# Nanobody substitutions against a Kribbella DUF7674 domain-containing protein

Target, the DUF7674 domain-containing protein from Kribbella: MITFAQLPSLLVEWFQSAEEPVRTLIRERPGEGAVLTFGIVSECFWWGIFEPALRVHDVDVIVRCLRVAERLLDEGDQVIQDALVVRVLDYLSDPSWQEVVRLYSGPKA

Starting nanobody binder, numbered sequentially: QVQLQESGGGLVQAGGSLRLSCAVSGSISRSQIMDWYRQAPGKQRELVASLLFSDVADYADSVKGRFTITRDNAKNTVYLQMNSLKPEDTAVYYCHALYGSRGRGGPDEDYWGQGTQVTVSS

Structure prediction before any mutation:
Amino acid sequence: MITFAQLPSLLVEWFQSAEEPVRTLIRERPGEGAVLTFGIVSECFWWGIFEPALRVHDVDVIVRCLRVAERLLDEGDQVIQDALVVRVLDYLSDPSWQEVVRLYSGPKA
Amino acid sequence: QVQLQESGGGLVQAGGSLRLSCAVSGSISRSQIMDWYRQAPGKQRELVASLLFSDVADYADSVKGRFTITRDNAKNTVYLQMNSLKPEDTAVYYCHALYGSRGRGGPDEDYWGQGTQVTVSS
């Protein structure tokens, strides 16, 4: 099980470009536990990586983001799962992304 | 725009209880996290309690077992039940809501109430 406390470092490990946004968010929201996790998923993962990749059709990054999201939904704690639902899955329900999601997602996404 | 308004603060003796309310002008079923923060004079604002979308609650160590955060979506209201109050709990308490910026690009949206004073006398 992946805990919400582990997520900031794991995101940077999975996507090196997230290092500065993650460090900035931790500095801005010290001691915010679950609130920080939602920001990591929304600002650093979705707006920082996933949505930009969707916008420019970077298939390699899109597939990696879907696999990360699926893994977090499968192996993440309840805080992580809530953050994924409201910050990633809800955004992916936008009609603009329906074909991409259909083509590349697994059953968890 | 979402507006938050706290109520229920006041003066209470140590060991007593208070219930704070936070009325939200928009639907709280759309907010992603509802929180309470507090700030004592000369100190940094600190997170007290968070209520996630799934109704999982998270608490600062200093209040665990004494405070309970809940919500009533039908009334668009979040509550903080504070039991076994101590003089150290004296602070202005702020309601906070974190909303996603759905479909627009950009950071999540933070909304804050004006604060309500809680004073715990010894």
């Amino acid at each position: 099980m992946i805990t919400f406390a582990q997520l900031p470092s794991l995101l940077v490990e999975w996507f090196q470009s997230a290092e500065e946004p993650v460090r900035t968010l931790i500095r801005e929201r010290p001691g915010e536990g679950a609130v920080l996790t939602f920001g990591i998923v929304s600002e650093c993962f979705w707006w920082g990586i996933f949505e930009p990749a969707l916008r420019v059709h970077d298939v390699d990054v899109i597939v990696r983001c879907l696999r990360v999201a699926e893994r977090l939904l499968d192996e993440g704690d309840q805080v992580i799962q809530d953050a994924l639902v409201v910050r990633v899955l809800d955004y992916l329900s936008d009609p603009s992304w329906q074909e991409v999601v259909r083509l590349y997602s697994g059953p968890k996404a | 725009q979402v507006q938050l308004q706290e109520s229920g603060g006041g003066l209470v003796q140590a060991g007593g209880s208070l219930r704070l309310s936070c009325a939200v002008s928009g639907s709280i079923s759309r907010s992603q996290i509802m929180d309470w923060y507090r700030q004592a004079p000369g100190k940094q604002r600190e997170l007290v309690a968070s209520l996630l979308f799934s109704d999982v609650a998270d608490y600062a160590d200093s209040v665990k077992g004494r405070f309970t955060i809940t919500r009533d979506n039908a009334k668009n209201t979040v509550y903080l039940q504070m039991n076994s109050l101590k003089p150290e709990d004296t602070a202005v308490y702020y309601c906070h809501a974190l909303y996603g910026s759905r479909g627009r690009g950009g950071p999540d949206e933070d909304y804050w109430g004006q604060g309500t004073q809680v004073t715990v006398s010894s």

All structures and binding outcomes here are computational predictions, not measurements.

## p.Pro107Arg

Arginine replaces Pro107 in the binder's CDR3, whose contacts are unknown because the starting design cannot be placed reliably. The candidate is a far better predicted binder and becomes the reference, the best design so far, on which later candidates build. Arg107 forms salt bridges with target Glu28 and Glu43 and rests against the latter. Pairing with these acidic helical residues probably anchors the loop, though removing proline may also free its backbone.

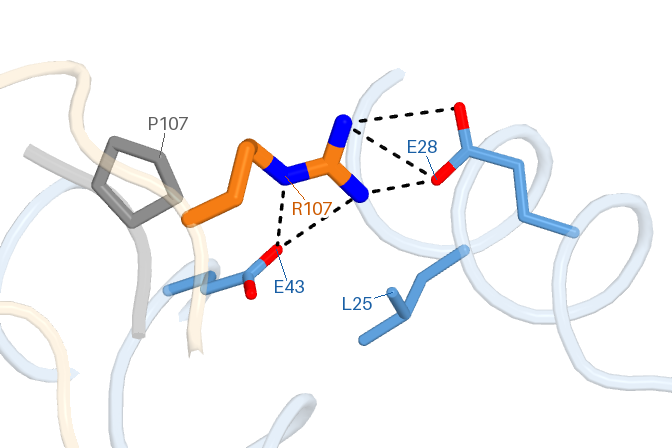
p.Pro107Arg with target Leu25, Glu28 and Glu43, showing the old side chain in gray, the new in orange and target residues in blue. Here and below, any dashes link polar atoms that lie close in one sampled model; a bond that most other predictions lack is treated as absent in the text.

## p.Tyr99Gln

Binder Tyr99, which only grazes target Arg87 from CDR3, becomes glutamine. The substitution is predicted to be harmless, but is not kept. Gln99 is just as peripheral, suggesting that the ring contributes little, while binder Ser101 gains contact with target Trp47.

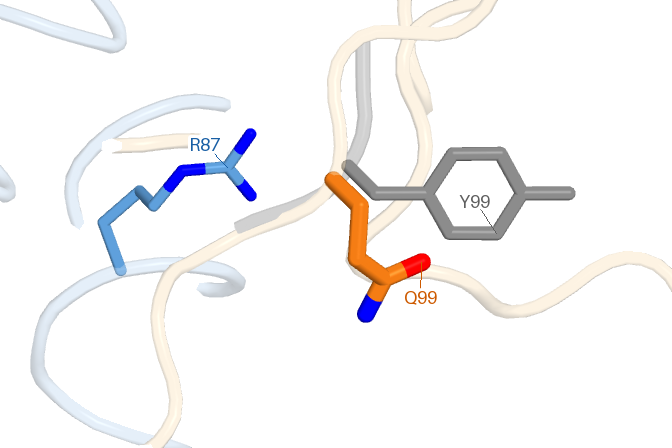
p.Tyr99Gln beside target Arg87.

## p.Ile33Leu

In CDR1, binder Ile33 lies against target Phe38 and is exchanged for leucine. This candidate ranks far higher and becomes the reference. Leu33 reaches target Ala34 and Val35 as well as Phe38; binder Asp58 also meets target Phe4, and binder Arg104 meets target Glu51. Moving the side-chain branch away from the backbone seems to improve the fit to this hydrophobic helical patch.

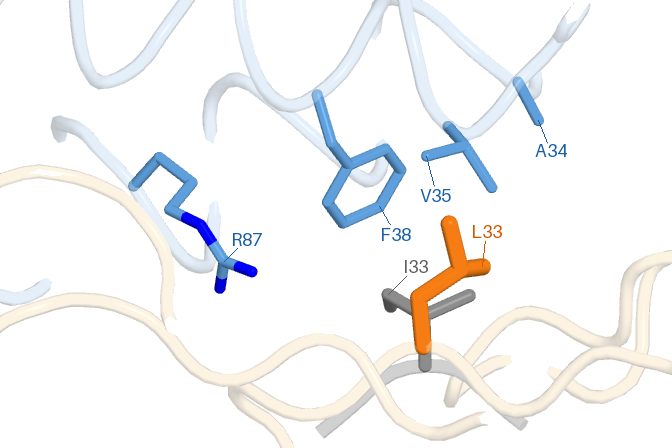
p.Ile33Leu with target Ala34, Val35, Phe38 and Arg87.

## p.Leu33Phe

Phenylalanine replaces binder Leu33, which covers target Ala34, Val35 and Phe38. The result is a much poorer predicted binder, so leucine stays. The ring touches the same residues, but binder Asp58 loses target Phe4. A bulkier, stiffer side chain may shift how the nanobody sits.

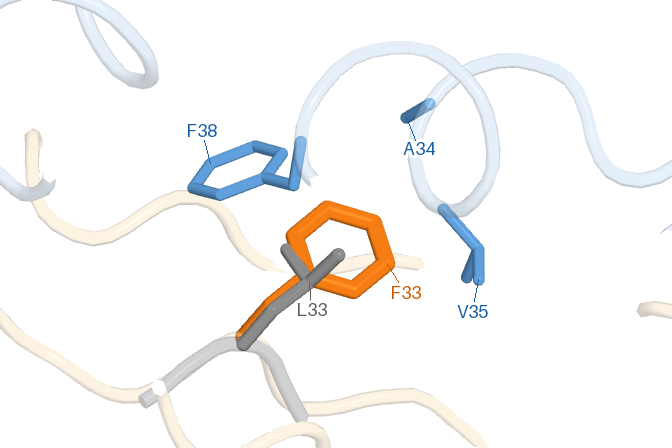
p.Leu33Phe against target Ala34, Val35 and Phe38.

## p.Ser31Ile and p.Arg107Tyr

Binder Ser31, joined to target Arg87 by a backbone hydrogen bond, becomes isoleucine, while binder Arg107, paired with target Glu28 and Glu43, becomes tyrosine. Together they are predicted to be very harmful. No reliable pose emerges. Losing the salt bridges is a plausible cause, but the CDR1 substitution could also contribute.

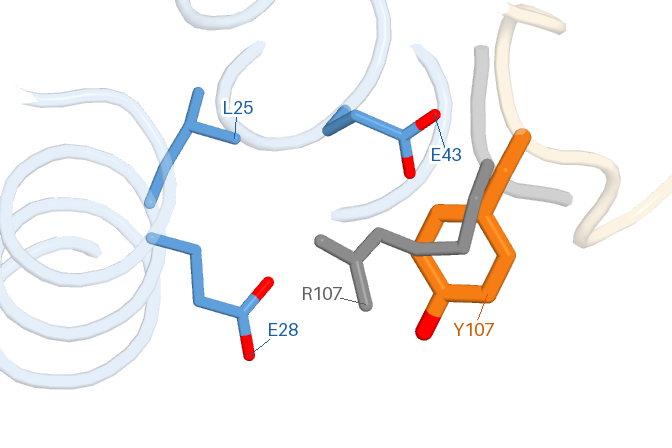
p.Arg107Tyr with target Leu25, Glu28 and Glu43.

## p.Leu52Ala and p.Tyr99Gln

In CDR2, binder Leu52 contacts target Phe38, Gln78, Val79 and Asp82. It shrinks to alanine, while binder Tyr99, at the edge of target Arg87, again becomes glutamine. The candidate is a better predicted binder, and both substitutions enter the reference.

Ala52 touches only target Asp82, and Gln99 remains marginal. However, binder Val56 now meets target Val79, and binder Asp108 meets target Arg87. The smaller residue may let its neighbours settle closer. Since p.Tyr99Gln makes no difference on an earlier reference, alanine is the likelier contributor, but it is never tested alone.

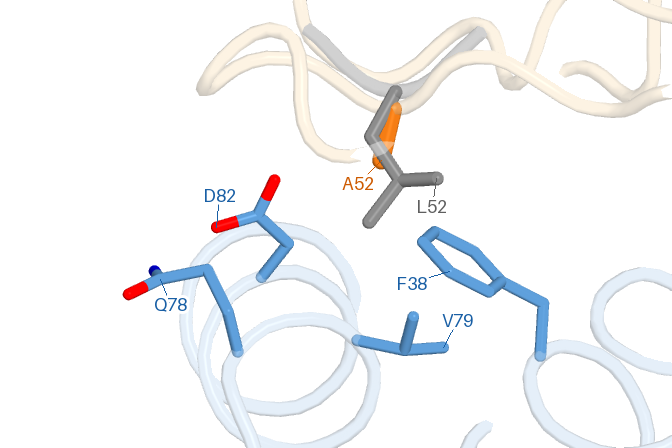
p.Leu52Ala among target Phe38, Gln78, Val79 and Asp82.

## p.Arg104Ile

Isoleucine replaces binder Arg104, a CDR3 residue lying against target Trp47 and the like-charged Arg55. The candidate ranks level with the reference, which stands. Ile104 has no consistent target contact, so relief from charge repulsion may offset lost packing, or the position may simply matter little.

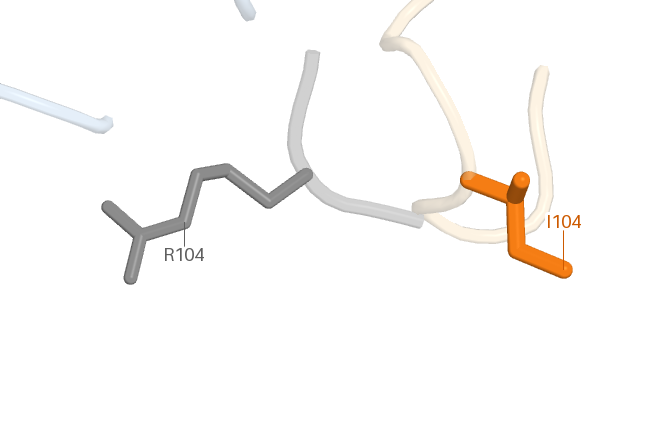
p.Arg104Ile, with the old binder overlaid on the new pose and no target residue near enough to draw.

## p.Ser54Lys and p.Leu98Ile

Binder Ser54, which touches target Gln78 and hydrogen-bonds to target Asp82 through backbone and side chain, becomes lysine. Binder Leu98, with its backbone hydrogen bond to target Arg87, becomes isoleucine. The pair ranks far lower and is dropped. Without a dependable pose, the cause is uncertain: lysine may be too long for serine's niche, or isoleucine's branching may distort the CDR3 backbone.

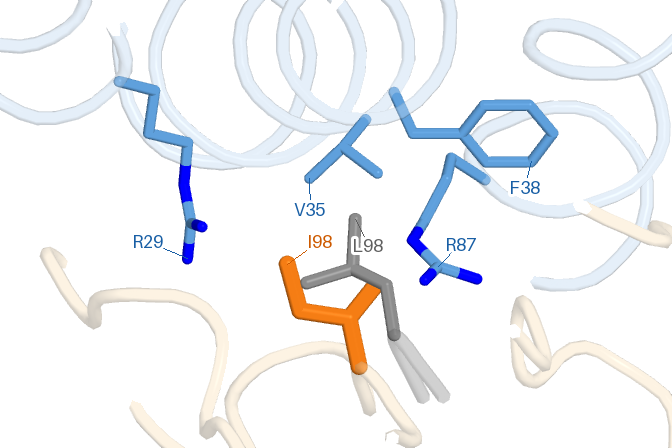
p.Leu98Ile with target Arg29, Val35, Phe38 and Arg87.

## p.Val56Thr and p.Asp110Glu

Threonine replaces binder Val56, which rests on target Gln78 and Val79, and glutamate replaces binder Asp110, the salt-bridge partner of target Arg29. The combination is predicted to be harmless and leaves the reference unchanged.

Glu110 preserves the bridge, while Thr56 keeps target Gln78 and trades Val79 for a hydrogen bond to target Asp82. Binder Phe53 and Ser54 lose their backbone bonds to that aspartate, and binder Arg107 loses its bridge to target Glu43. The contacts do not fully explain why these losses cost so little.

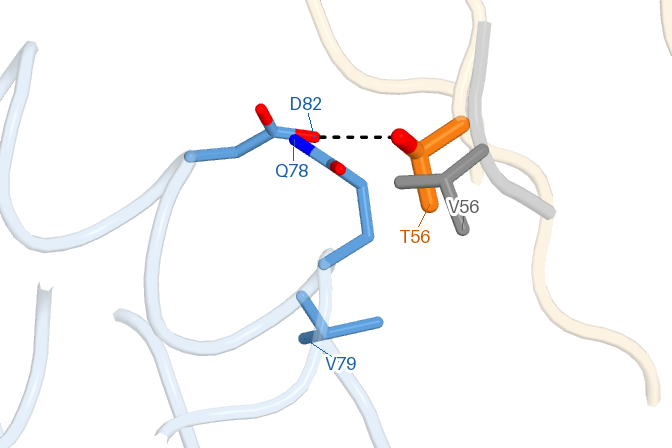
p.Val56Thr with target Gln78, Val79 and Asp82.

## p.Val56Thr alone

Binder Val56, against target Gln78 and Val79, now becomes threonine by itself. This is neither a better nor a poorer predicted binder, and valine stays. Thr56 again bonds to target Asp82 as binder Phe53 and Ser54 lose their backbone bonds to it, suggesting an exchange of partners without net gain. Binder Leu98 also picks up target Val35.

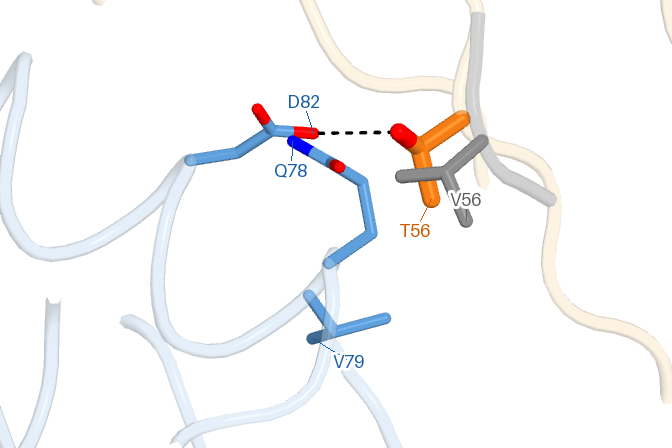
p.Val56Thr alone, beside target Gln78, Val79 and Asp82.

## p.Met34Asn and p.Arg104Tyr

Binder Met34, without a lasting target contact, becomes asparagine, and binder Arg104, against target Trp47 and Arg55, becomes tyrosine. The candidate ranks about the same and is set aside. Asn34 stays disengaged, Tyr104 merely brushes target Trp47, and binder Phe53 loses its backbone bond to target Asp82. Neither substituted position appears to contribute much.

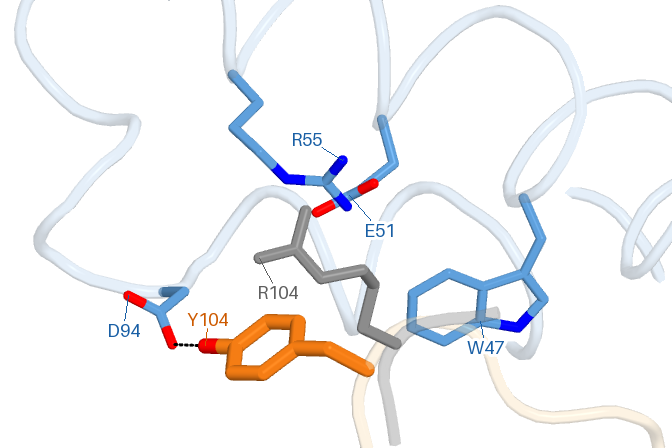
p.Arg104Tyr with target Trp47, Glu51, Arg55 and Asp94.

## p.Leu33Phe with Ala52 and Gln99 in place

Binder Leu33, still on target Ala34, Val35 and Phe38, becomes phenylalanine in the updated reference. The substitution is predicted to be strongly harmful. Local partners persist, but binder Val56 loses its packing with target Val79, as does binder Asp108 with target Arg87. In both backgrounds, the ring seems to fit only at the expense of contacts elsewhere.

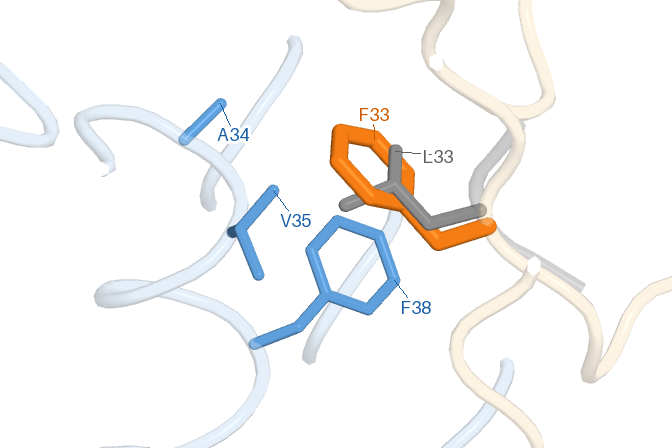
p.Leu33Phe beside target Ala34, Val35 and Phe38.

## p.Ser31Ile and p.Arg107Phe

Isoleucine again replaces binder Ser31, backbone-bonded to target Arg87, while phenylalanine replaces binder Arg107 at target Glu28 and Glu43. This candidate is a far poorer predicted binder. It cannot be placed with confidence, consistent with an uncharged ring failing to satisfy the glutamates, although the effect of p.Ser31Ile remains unseparated.

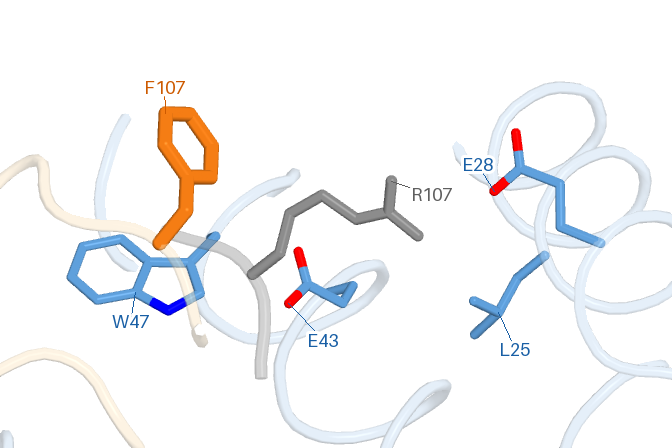
p.Arg107Phe with target Leu25, Glu28, Glu43 and Trp47.

## p.Ser54Thr and p.Gly105Asp

Binder Ser54, touching target Gln78 and bonded to Asp82, becomes threonine; binder Gly105, skimming target Trp47, becomes aspartate. Predicted to be harmless, the pair is not adopted. Thr54 retains the hydrogen bonding and shifts its packing to target Asp82, while Asp105 finds no stable partner. Keeping a small hydroxyl side chain probably explains the tolerance at position 54.

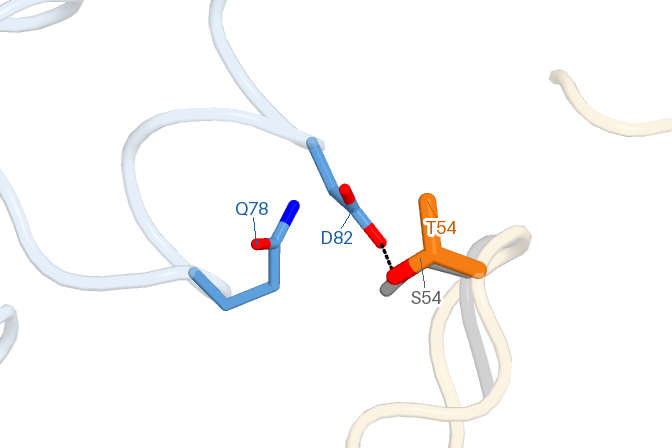
p.Ser54Thr with target Gln78 and Asp82.

## p.Gly103Ala

Alanine replaces binder Gly103, which makes only glancing contact with target Trp47. The candidate ranks alongside the reference without replacing it. Binder Leu98 gains target Val35, but Ala103 still hardly reaches the tryptophan, so its methyl group probably buries little surface.

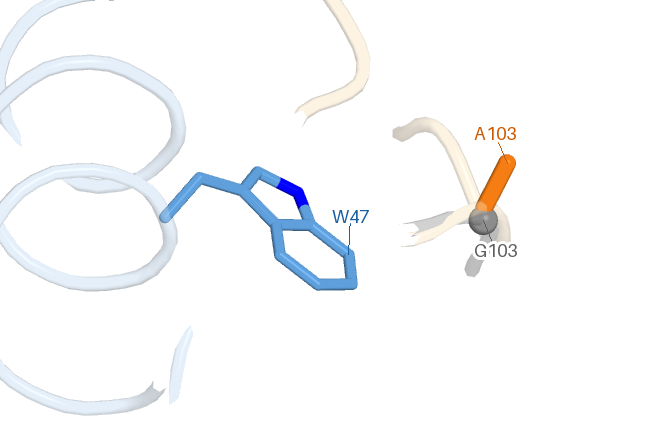
p.Gly103Ala near target Trp47.

## p.Val56Thr and p.Asp58Glu

Binder Val56, on target Gln78 and Val79, becomes threonine, and binder Asp58, on target Phe4, lengthens to glutamate. These substitutions are predicted to be harmless, and the reference holds. Glu58 keeps target Phe4 and reaches Val79, which Thr56 releases. Thr56 again bonds to target Asp82 in place of the backbone bonds from binder Phe53 and Ser54, apparently another even trade.

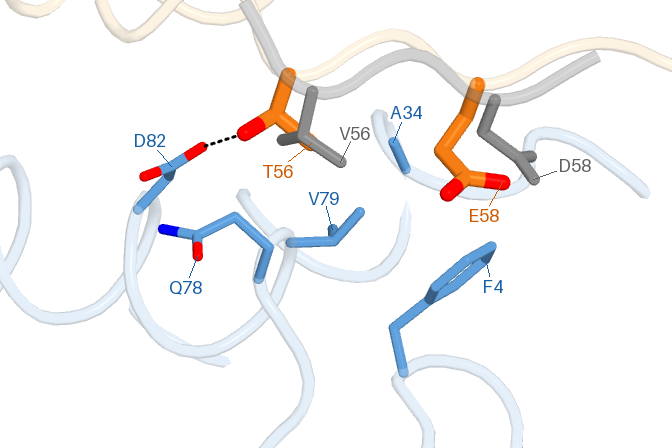
p.Val56Thr and p.Asp58Glu with target Phe4, Ala34, Gln78, Val79 and Asp82.

## p.Gly103Val

Binder Gly103, on the fringe of target Trp47, now becomes valine. It ranks no higher or lower, so glycine remains. Val103 barely engages the ring; binder Leu98 gains target Val35, while binder Asp108 loses its packing with target Arg87. Extra hydrophobic bulk here seems to find nothing to fill.

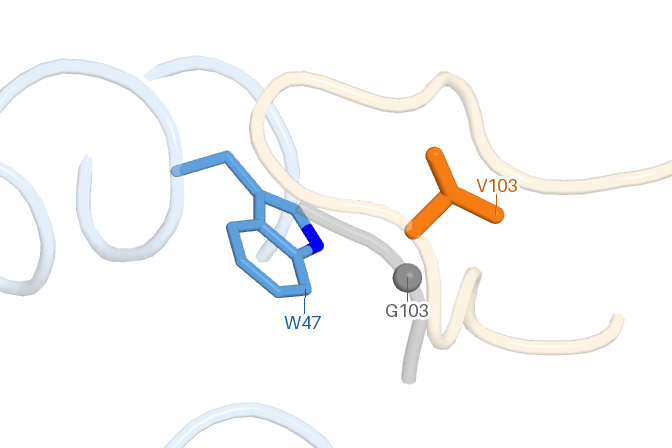
p.Gly103Val near target Trp47.

## p.Gly103Val and p.Arg104Gly

Valine replaces binder Gly103 near target Trp47, and glycine replaces binder Arg104, which leans on target Trp47 and Arg55. The candidate is a comparable predicted binder and is not retained. Both new residues only graze the tryptophan, further suggesting that the Arg104 side chain is dispensable.

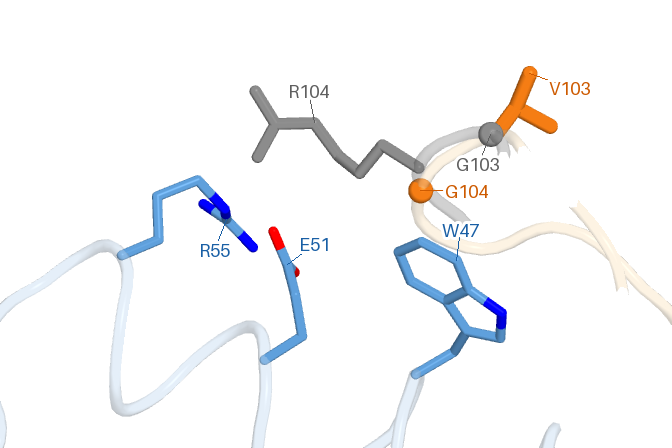
p.Gly103Val and p.Arg104Gly with target Trp47, Glu51 and Arg55.

## Final design: p.Ile33Leu, p.Leu52Ala, p.Tyr99Gln and p.Pro107Arg

The best design carries these substitutions, ranks far higher than the starting nanobody and has a confidently modelled interface.

Final sequence: QVQLQESGGGLVQAGGSLRLSCAVSGSISRSQLMDWYRQAPGKQRELVASLAFSDVADYADSVKGRFTITRDNAKNTVYLQMNSLKPEDTAVYYCHALQGSRGRGGRDEDYWGQGTQVTVSS

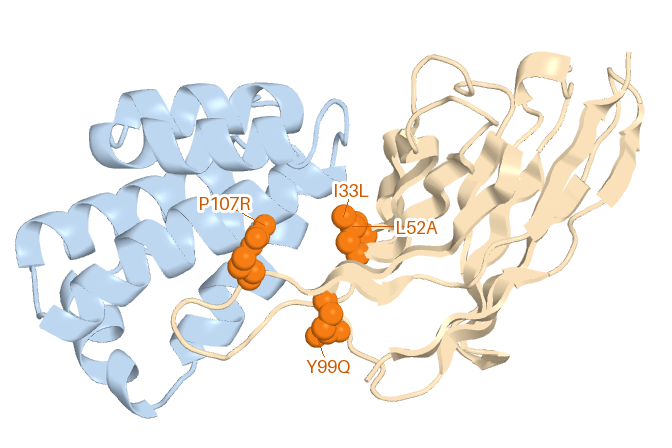
The final complex, with the target pale blue, the binder pale orange and side chains that differ from the start as orange spheres.

## What the predictions favor

The clearest preferences are binder Arg107, supplying positive charge to target Glu28 and Glu43, and binder Leu33, fitting target Ala34, Val35 and Phe38. Around target Asp82, the predictions favor a small binder residue at 52, tested only alongside Gln99, and accept serine or threonine at 54.

Supporting contacts include an acidic binder residue at 110 facing target Arg29, and salt bridges from binder Arg30 and Asp108 to target Asp90 and Arg87, respectively. Binder Ser31 and Leu98 make backbone bonds to target Arg87, framework Tyr37 and Leu47 meet target Glu32, and binder Ser101 and Arg102 engage target Tyr91. Their individual importance is untested.

The substitutions tried at binder positions 56, 58 and 103–105 offer no predicted gain. The predictions argue against phenylalanine at 33, an aromatic residue at 107 combined with p.Ser31Ile, and p.Ser54Lys combined with p.Leu98Ile.